# Substitutions in a nanobody against a PilZ domain-containing protein

The target was a PilZ domain-containing protein from Methylobacteriaceae.

Target sequence: MAGYRDLFLQDAFKVGLISSSGIRNDIGCLIWDETPDGVDVEVGPDVVVPDSVRLFIGCMKIDCRCAVVEREGCRLHLAFVR

Starting nanobody sequence: QVQLVESGGGMVQPGGSLRLSCAASGFTFSSYPMSWVRRAPGKGPEWVSTISADGIYAYYADSVKGRFTISRDNAKNTLYLQMNSLKPEDTALYYCARVDIRYGVNVISFHWGQGTQVTVSS

Computed backbone of the complex, before any changes:
């Protein structure tokens, strides 16, 4: 049951992938809010996100470096690095 | 063991209101985003709303925006859906779902309850 819903529900969510040289697998995230300078995202509860990462959001055509500038539980604010 | 038990469904006339509840157990409720998903007769599943783990952010499908409100009480391990101005097209089985944010190609997956039936008819 869970597998079906994953496919159709991905279009209902803005999702992103967080990567870094210190991470073996890209970390999934939900995109909650967007500004010109950054995004608020949410990650899973046991995920460790480094302070400097690459963020990919396919639907927004974002593929850039980010700094994690705020952490509140599982929510992170990622600032774009020019 | 993850358990999600939905309640509060029923029959209501168009324009009416209902409040759905979902009691969560077997996991740290406050660490997971939560969703409502519905399945109307003869249709596939339709996403309704999602709320962040801390309750700060919420998103809604266009078809329910302005009429439905998702909320959560993390102290009571309970998710809610307040449904106002109900229409016949809102008739569906409503599921509570825990959102698991993963890695790789399947970033999002779900753990579901059994659902609670909402029927809107004159």
């Amino acid at each position: 049951m869970a597998g079906y819903r994953d496919l159709f529900l991905q279009d209902a969510f803005k999702v992103g992938l967080i990567s870094s040289s210190g991470i073996r697998n890209d970390i999934g995230c939900l995109i909650w809010d967007e500004t010109p300078d950054g995004v608020d995202v949410e990650v899973g509860p046991d995920v460790v996100v480094p302070d400097s990462v690459r963020l990919f959001i396919g639907c927004m055509k974002i593929d850039c470096r980010c700094a994690v500038v705020e952490r509140e539980g599982c929510r992170l604010h990622l600032a774009f690095v020019r | 063991q993850v358990q999600l038990v939905e309640s509060g469904g029923g029959m209501v006339q168009p324009g009416g209101s209902l409040r759905l509840s979902c009691a969560a157990s077997g996991f740290t409720f406050s660490s997971y985003p939560m969703s409502w998903v519905r399945r109307a007769p003869g249709k596939g599943p339709e996403w309704v709303s999602t709320i962040s783990a801390d309750g700060i952010y919420a998103y809604y499908a266009d078809s329910v925006k302005g009429r439905f409100t998702i909320s959560r009480d993390n102290a009571k391990n309970t998710l809610y859906l307040q449904m106002n101005s109900l229409k016949p097209e809102d008739t569906a089985l409503y599921y509570c779902a825990r959102v698991d944010i993963r890695y790789g190609v399947n970033v999002i997956s779900f753990h579901w309850g059994q659902g609670t039936q909402v029927t809107v008819s004159s």

All structures and binding effects described here were predicted by computation, and none was measured.

## Trial 1: alanine 53 to serine

The takeaway for alanine 53 to serine, in CDR2, was that predicted binding improved. Serine kept alanine's backbone hydrogen bond to target Glu42 and added a side-chain bond to the same residue. A small hydroxyl suits a neighbouring carboxylate, which probably explained the gain. The substitution was carried forward into the baseline, the best design so far.

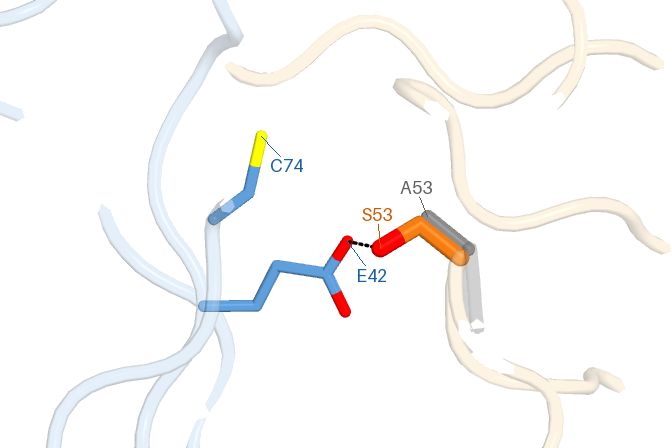
Alanine 53 to serine beside target Glu42 and Cys74, with the old side chain gray, the new one orange and target residues blue. Dashes in these pictures mark polar contacts in a single prediction; a bond that most other predictions lack is treated as absent in the text.

## Trial 2: phenylalanine 110 to alanine

The CDR3 variant phenylalanine 110 to alanine behaved as a compromised binder in the prediction. The ring had rested against target Leu9 and Phe13, whereas alanine made no lasting contact. A methyl group was presumably too short to cover this hydrophobic patch.

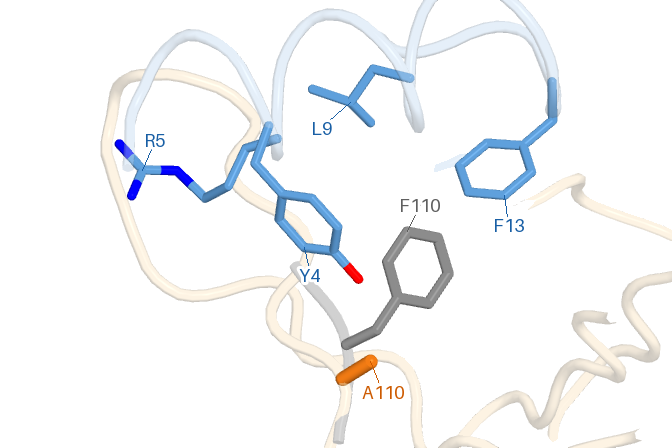
Phenylalanine 110 to alanine, with target Tyr4, Arg5, Leu9 and Phe13.

## Trial 3: isoleucine 101 to lysine

Computation placed isoleucine 101 to lysine, in CDR3, far below the baseline. Isoleucine had nestled among target Gly28, Cys29, Leu30, Glu42 and Val43. The lysine variant could not be positioned reliably, so its contacts were unknown, but a long, charged chain plausibly fitted this largely nonpolar site badly.

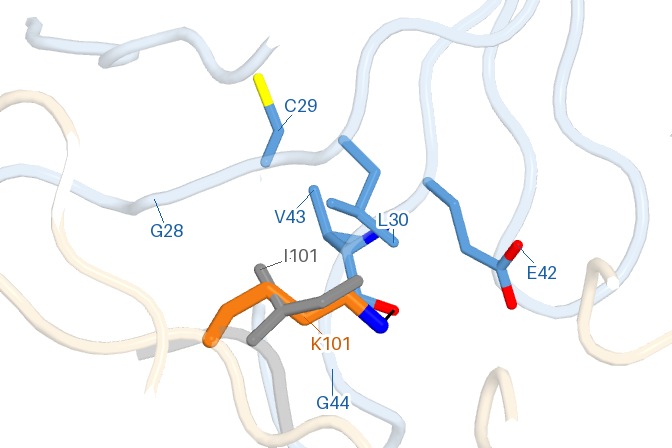
Isoleucine 101 to lysine, with target Gly28, Cys29, Leu30, Glu42 and Val43.

## Trial 4: arginine 102 to asparagine

It seemed that arginine 102 to asparagine, in CDR3, left predicted affinity higher. Both residues formed a main-chain hydrogen bond with target Gly28, but binder Gly104 now also bonded to the backbone of target Asp26, and binder Phe110 reached target Asp6. Asparagine may therefore have acted indirectly, through the shape of the loop. This variant became the baseline.

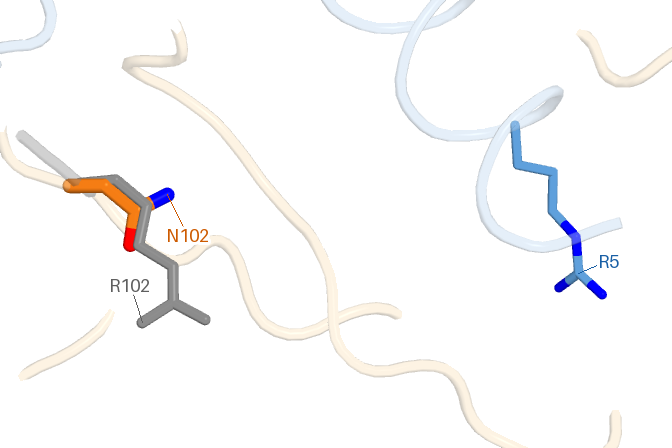
Arginine 102 to asparagine, with target Arg5.

## Trial 5: phenylalanine 110 to tyrosine

For phenylalanine 110 to tyrosine, the result was that modelled binding deteriorated. Phenylalanine had touched target Asp6, Leu9 and Phe13, of which tyrosine retained only Leu9, and binder Pro33 and Thr50 parted from target Trp32. The added hydroxyl may have kept the ring from seating on the hydrophobic patch.

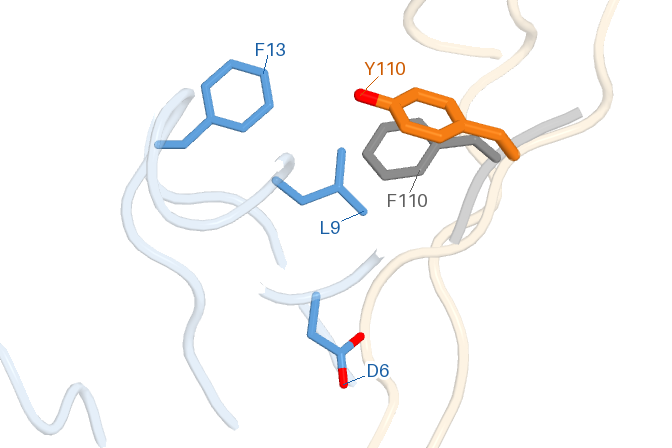
Phenylalanine 110 to tyrosine, with target Asp6, Leu9 and Phe13.

## Trial 6: phenylalanine 110 to asparagine

The variant phenylalanine 110 to asparagine was predicted to be a severely compromised binder. Asparagine touched only target Asp6, and the nanobody shifted, bringing its Val105 to target Gln10 and Val15 while losing contacts with target Leu9 and Trp32. A small polar amide apparently could not replace the ring as an anchor.

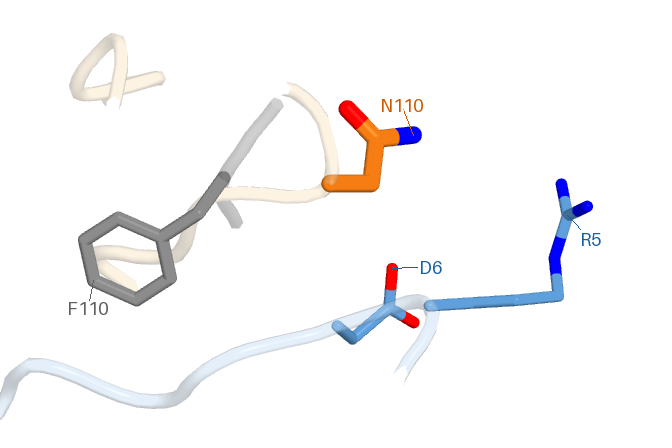
Phenylalanine 110 to asparagine, with target Arg5 and Asp6 and the old binder superposed on the new pose.

## Trial 7: threonine 50 to methionine

Modelling ranked threonine 50 to methionine, in CDR2, below the baseline. Methionine kept threonine's contacts with target Phe13 and Trp32 and also reached Leu30. Despite some gains nearby, binder Pro33, Val37 and Val99 lost touch with target Trp32, Leu9 and Phe13, respectively, suggesting that the longer chain disturbed the surrounding fit.

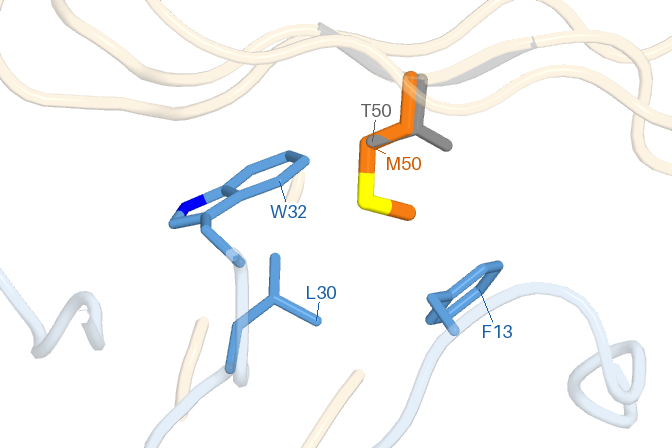
Threonine 50 to methionine, with target Phe13, Leu30 and Trp32.

## Trial 8: tyrosine 103 to alanine

Tyrosine 103 to alanine, in CDR3, appeared to leave computed affinity about where it was. Tyrosine had lain against target Asn25 and Ile27, while alanine only grazed Asp26 and Gly28. Binder Asn102 and Gly104 lost their backbone bonds to the target, and binder Ile108 gained target Phe13. The contacts did not explain why the losses cost so little. The baseline kept tyrosine.

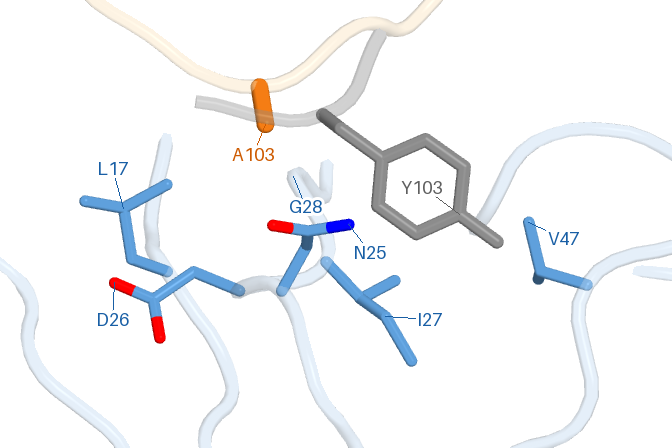
Tyrosine 103 to alanine, with target Asn25, Asp26, Ile27 and Gly28.

## Trial 9: serine 53 to tyrosine

With serine 53 to tyrosine, predicted binding worsened. Tyrosine kept the backbone bond to target Glu42 and formed hydrogen bonds to the main chain of target Glu72, Cys74 and Arg75. However, serine's side-chain bond to Glu42 disappeared, and binder Asp54 and Ile56 no longer pressed against target Arg75. The bulky ring probably displaced more useful interactions than it supplied.

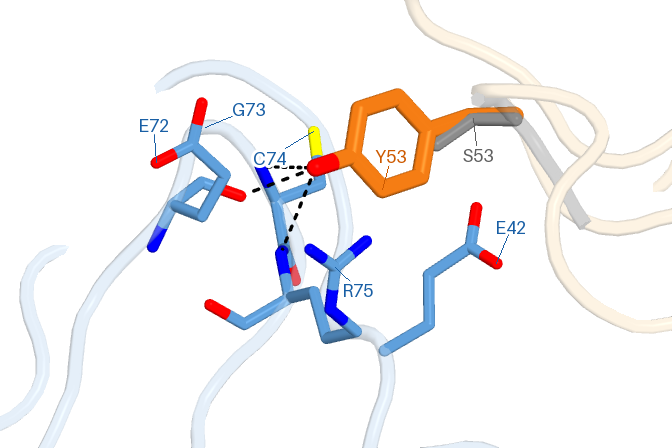
Serine 53 to tyrosine, with target Glu42, Glu72, Gly73, Cys74 and Arg75.

## Trial 10: aspartate 54 to serine

The CDR2 variant aspartate 54 to serine behaved in the model as roughly equivalent to the baseline and was not adopted. Aspartate had formed a salt bridge with target Arg75. Serine had no stable partner, and binder Ile56 and Tyr57 also lost that arginine. The charge pair may have contributed little, as is common where water competes for both partners.

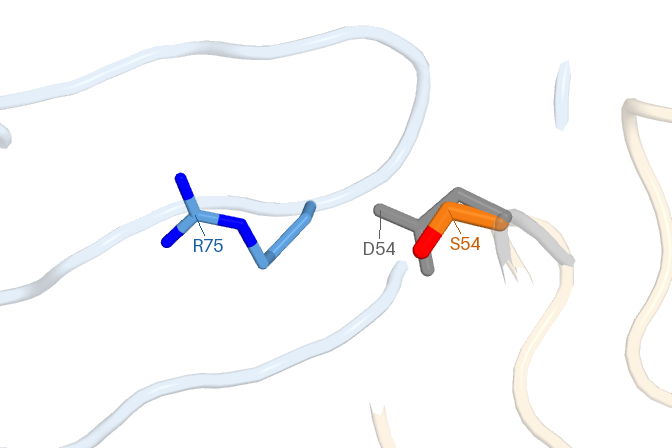
Aspartate 54 to serine, with target Arg75.

## Trial 11: serine 31 to tyrosine

The prediction put serine 31 to tyrosine, in CDR1, about level with the baseline. Either residue leaned against target Pro45 alone, so the larger ring seemingly found nothing further to engage. Serine was retained.

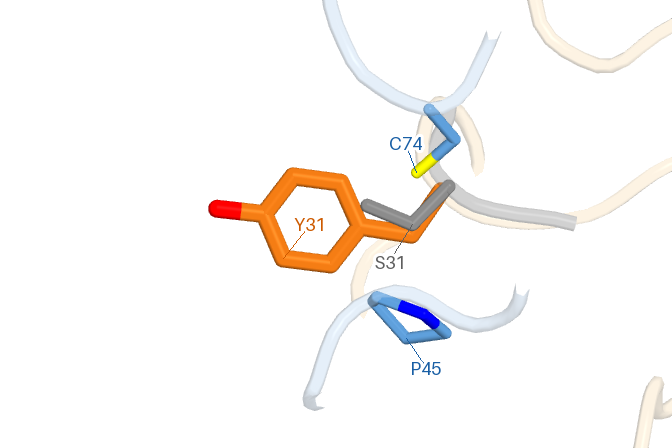
Serine 31 to tyrosine, with target Pro45 and Cys74.

## Trial 12: tyrosine 32 to valine

It appeared that tyrosine 32 to valine, in CDR1, left expected affinity lower. Tyrosine had rested on target Pro45, whereas valine merely brushed target Glu42. Binder Val37 and Phe110 also lost target Leu9 and Asp6, respectively. Aromatic rings sit well against proline, and valine probably lacked the reach to do likewise.

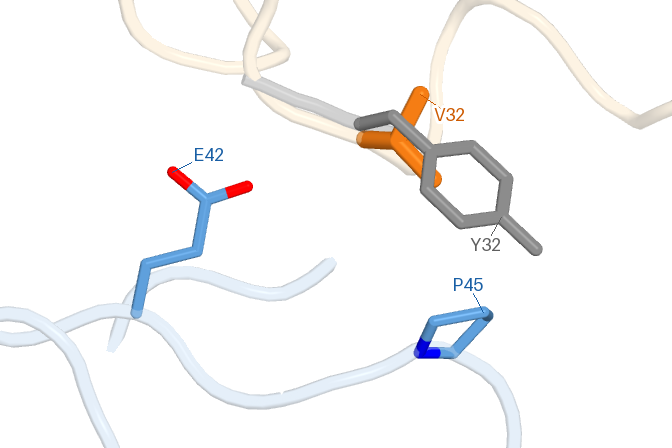
Tyrosine 32 to valine, with target Glu42 and Pro45.

## Trial 13: tyrosine 103 to phenylalanine

The upshot of tyrosine 103 to phenylalanine was that modelled binding held roughly steady. The ring still met target Asn25 and Ile27 and additionally touched Val47, so the hydroxyl appeared dispensable. The baseline was unchanged.

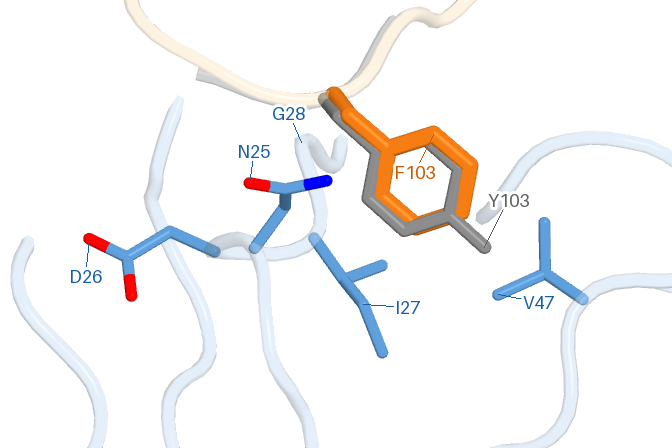
Tyrosine 103 to phenylalanine, with target Asn25, Ile27 and Val47.

## Trial 14: tyrosine 103 to histidine

The variant tyrosine 103 to histidine was predicted to bind much like the baseline and was not carried forward. Histidine kept target Ile27, gave up Asn25 and formed a hydrogen bond to the backbone of target Asp26, while binder Gly104 lost its own bond there. With alanine and phenylalanine also neutral, this side chain seemed to matter little.

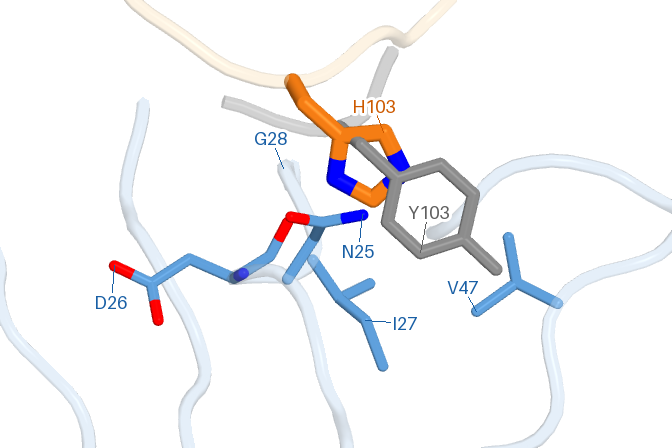
Tyrosine 103 to histidine, with target Asn25, Asp26 and Ile27.

## Trial 15: isoleucine 108 to leucine

Computation placed isoleucine 108 to leucine, in CDR3, above the baseline. Leucine preserved the backbone hydrogen bond to target Gln10 and the contacts with Gln10 and Val15, but exchanged target Leu30 for Phe13. Because the residues are isomers, the gain probably came from shape, with a branch farther from the backbone fitting better against the target's ring. The substitution joined the baseline.

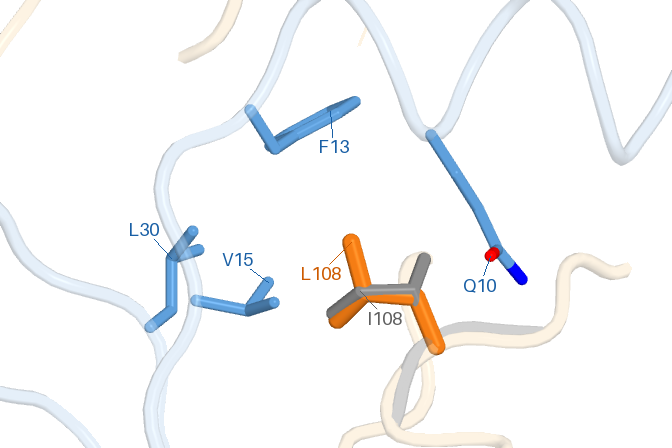
Isoleucine 108 to leucine, with target Gln10, Phe13, Val15 and Leu30.

## Trial 16: asparagine 102 to isoleucine

Asparagine 102 to isoleucine seemed to lower predicted affinity. The backbone bond with target Gly28 gave way to a glancing contact, and binder Gly104 lost its bond to target Asp26. Branching near the backbone may have distorted the loop, although the same bonds were lost without penalty in trial 8, so their loss was an incomplete explanation.

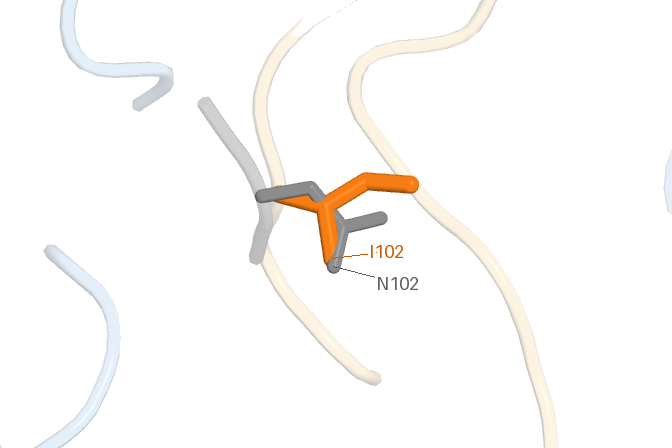
Asparagine 102 to isoleucine, with no target residue near enough to be drawn.

## Trial 17: tyrosine 57 to alanine

For tyrosine 57 to alanine, in CDR2, computed binding deteriorated. Tyrosine had spanned target Trp32, Asp33, Asp40 and Arg75, with a hydrogen bond to Asp40, and alanine retained only Trp32. New hydrogen bonds from binder Ser52 and Tyr59 apparently did not compensate for the missing ring and hydroxyl.

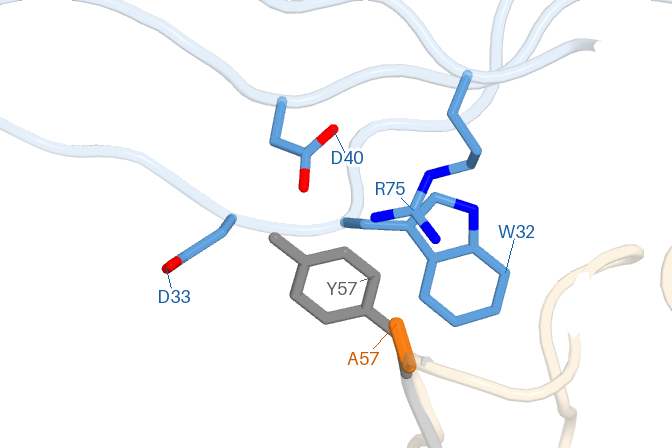
Tyrosine 57 to alanine, with target Trp32, Asp33, Asp40 and Arg75.

## Trial 18: tyrosine 57 to tryptophan

The variant tyrosine 57 to tryptophan behaved as a weaker binder in the model. Tryptophan covered the same target residues but lacked the hydrogen bond to target Asp40, and binder Pro33 lost target Trp32. Together with the alanine result, this suggested that the site favored a hydroxyl held within reach of the carboxylate.

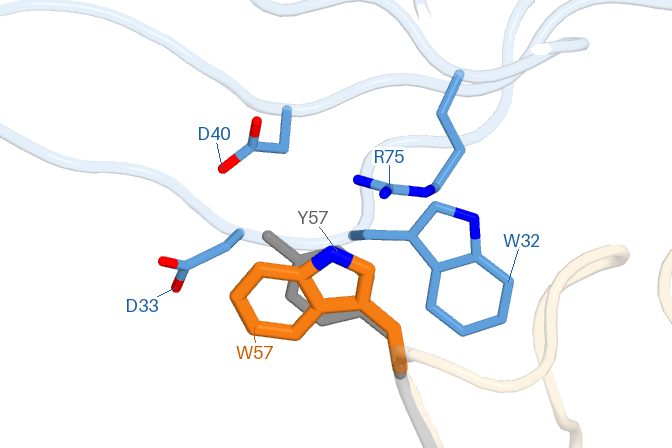
Tyrosine 57 to tryptophan, with target Trp32, Asp33, Asp40 and Arg75.

## Trial 19: phenylalanine 110 to leucine

Modelling ranked phenylalanine 110 to leucine below the baseline. Phenylalanine had contacted target Asp6, Leu9, Gln10 and Phe13, whereas leucine reached only Leu9, so hydrophobicity alone seemed insufficient. Every replacement at this position lost target Phe13, pointing to the value of contact between the two rings.

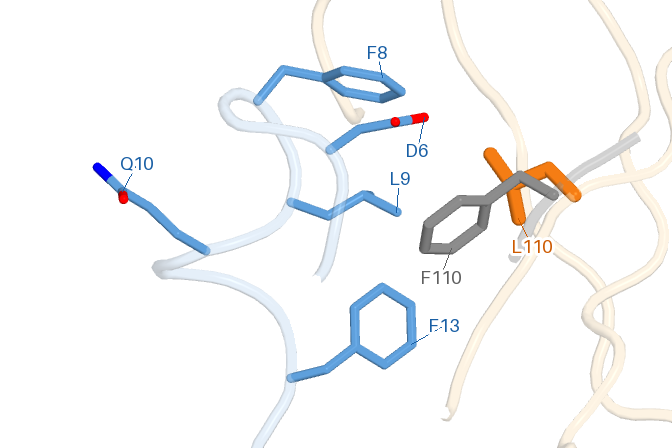
Phenylalanine 110 to leucine, with target Asp6, Phe8, Leu9, Gln10 and Phe13.

## The final design

The best design combined alanine 53 to serine, arginine 102 to asparagine and isoleucine 108 to leucine. Its predicted binding ranked far above that of the starting nanobody, and its interface was modelled with confidence.

Final sequence: QVQLVESGGGMVQPGGSLRLSCAASGFTFSSYPMSWVRRAPGKGPEWVSTISSDGIYAYYADSVKGRFTISRDNAKNTLYLQMNSLKPEDTALYYCARVDINYGVNVLSFHWGQGTQVTVSS

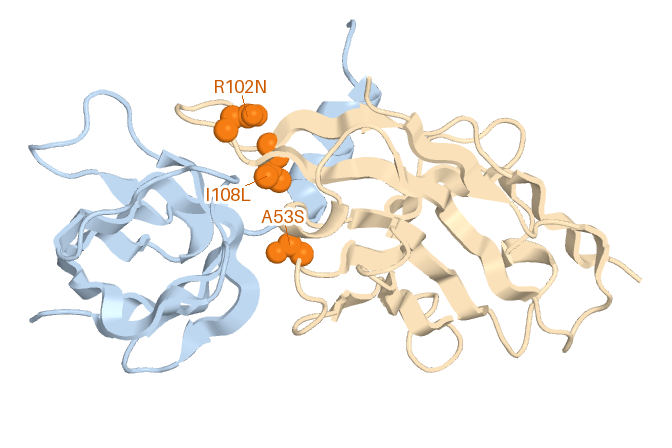
The final complex, with the target pale blue, the binder pale orange and side chains that differ from the start as orange spheres.

## What the target wanted from a binder

The predictions favored well-fitted hydrophobic side chains in the binder's CDR3: Ile101 beside target Leu30 and Val43, Leu108 against target Phe13 and Val15, and Phe110 across target Leu9 and Phe13. They preferred asparagine at binder position 102, possibly for its effect on loop shape. Elsewhere they favored hydroxyls facing acids, with binder Ser53 at target Glu42 and binder Tyr57 at target Asp40, and the ring of binder Tyr32 on target Pro45.

The changes most worth avoiding in the binder were a charged lysine at 101 and a polar asparagine at 110, which brought the largest predicted losses. Also disfavored were the other replacements tried at 110, added bulk at 50 or 53, valine at 32, isoleucine at 102 and loss of the tyrosine at 57. Binder positions 31, 54 and 103 tolerated the substitutions tried and appeared to offer the most freedom.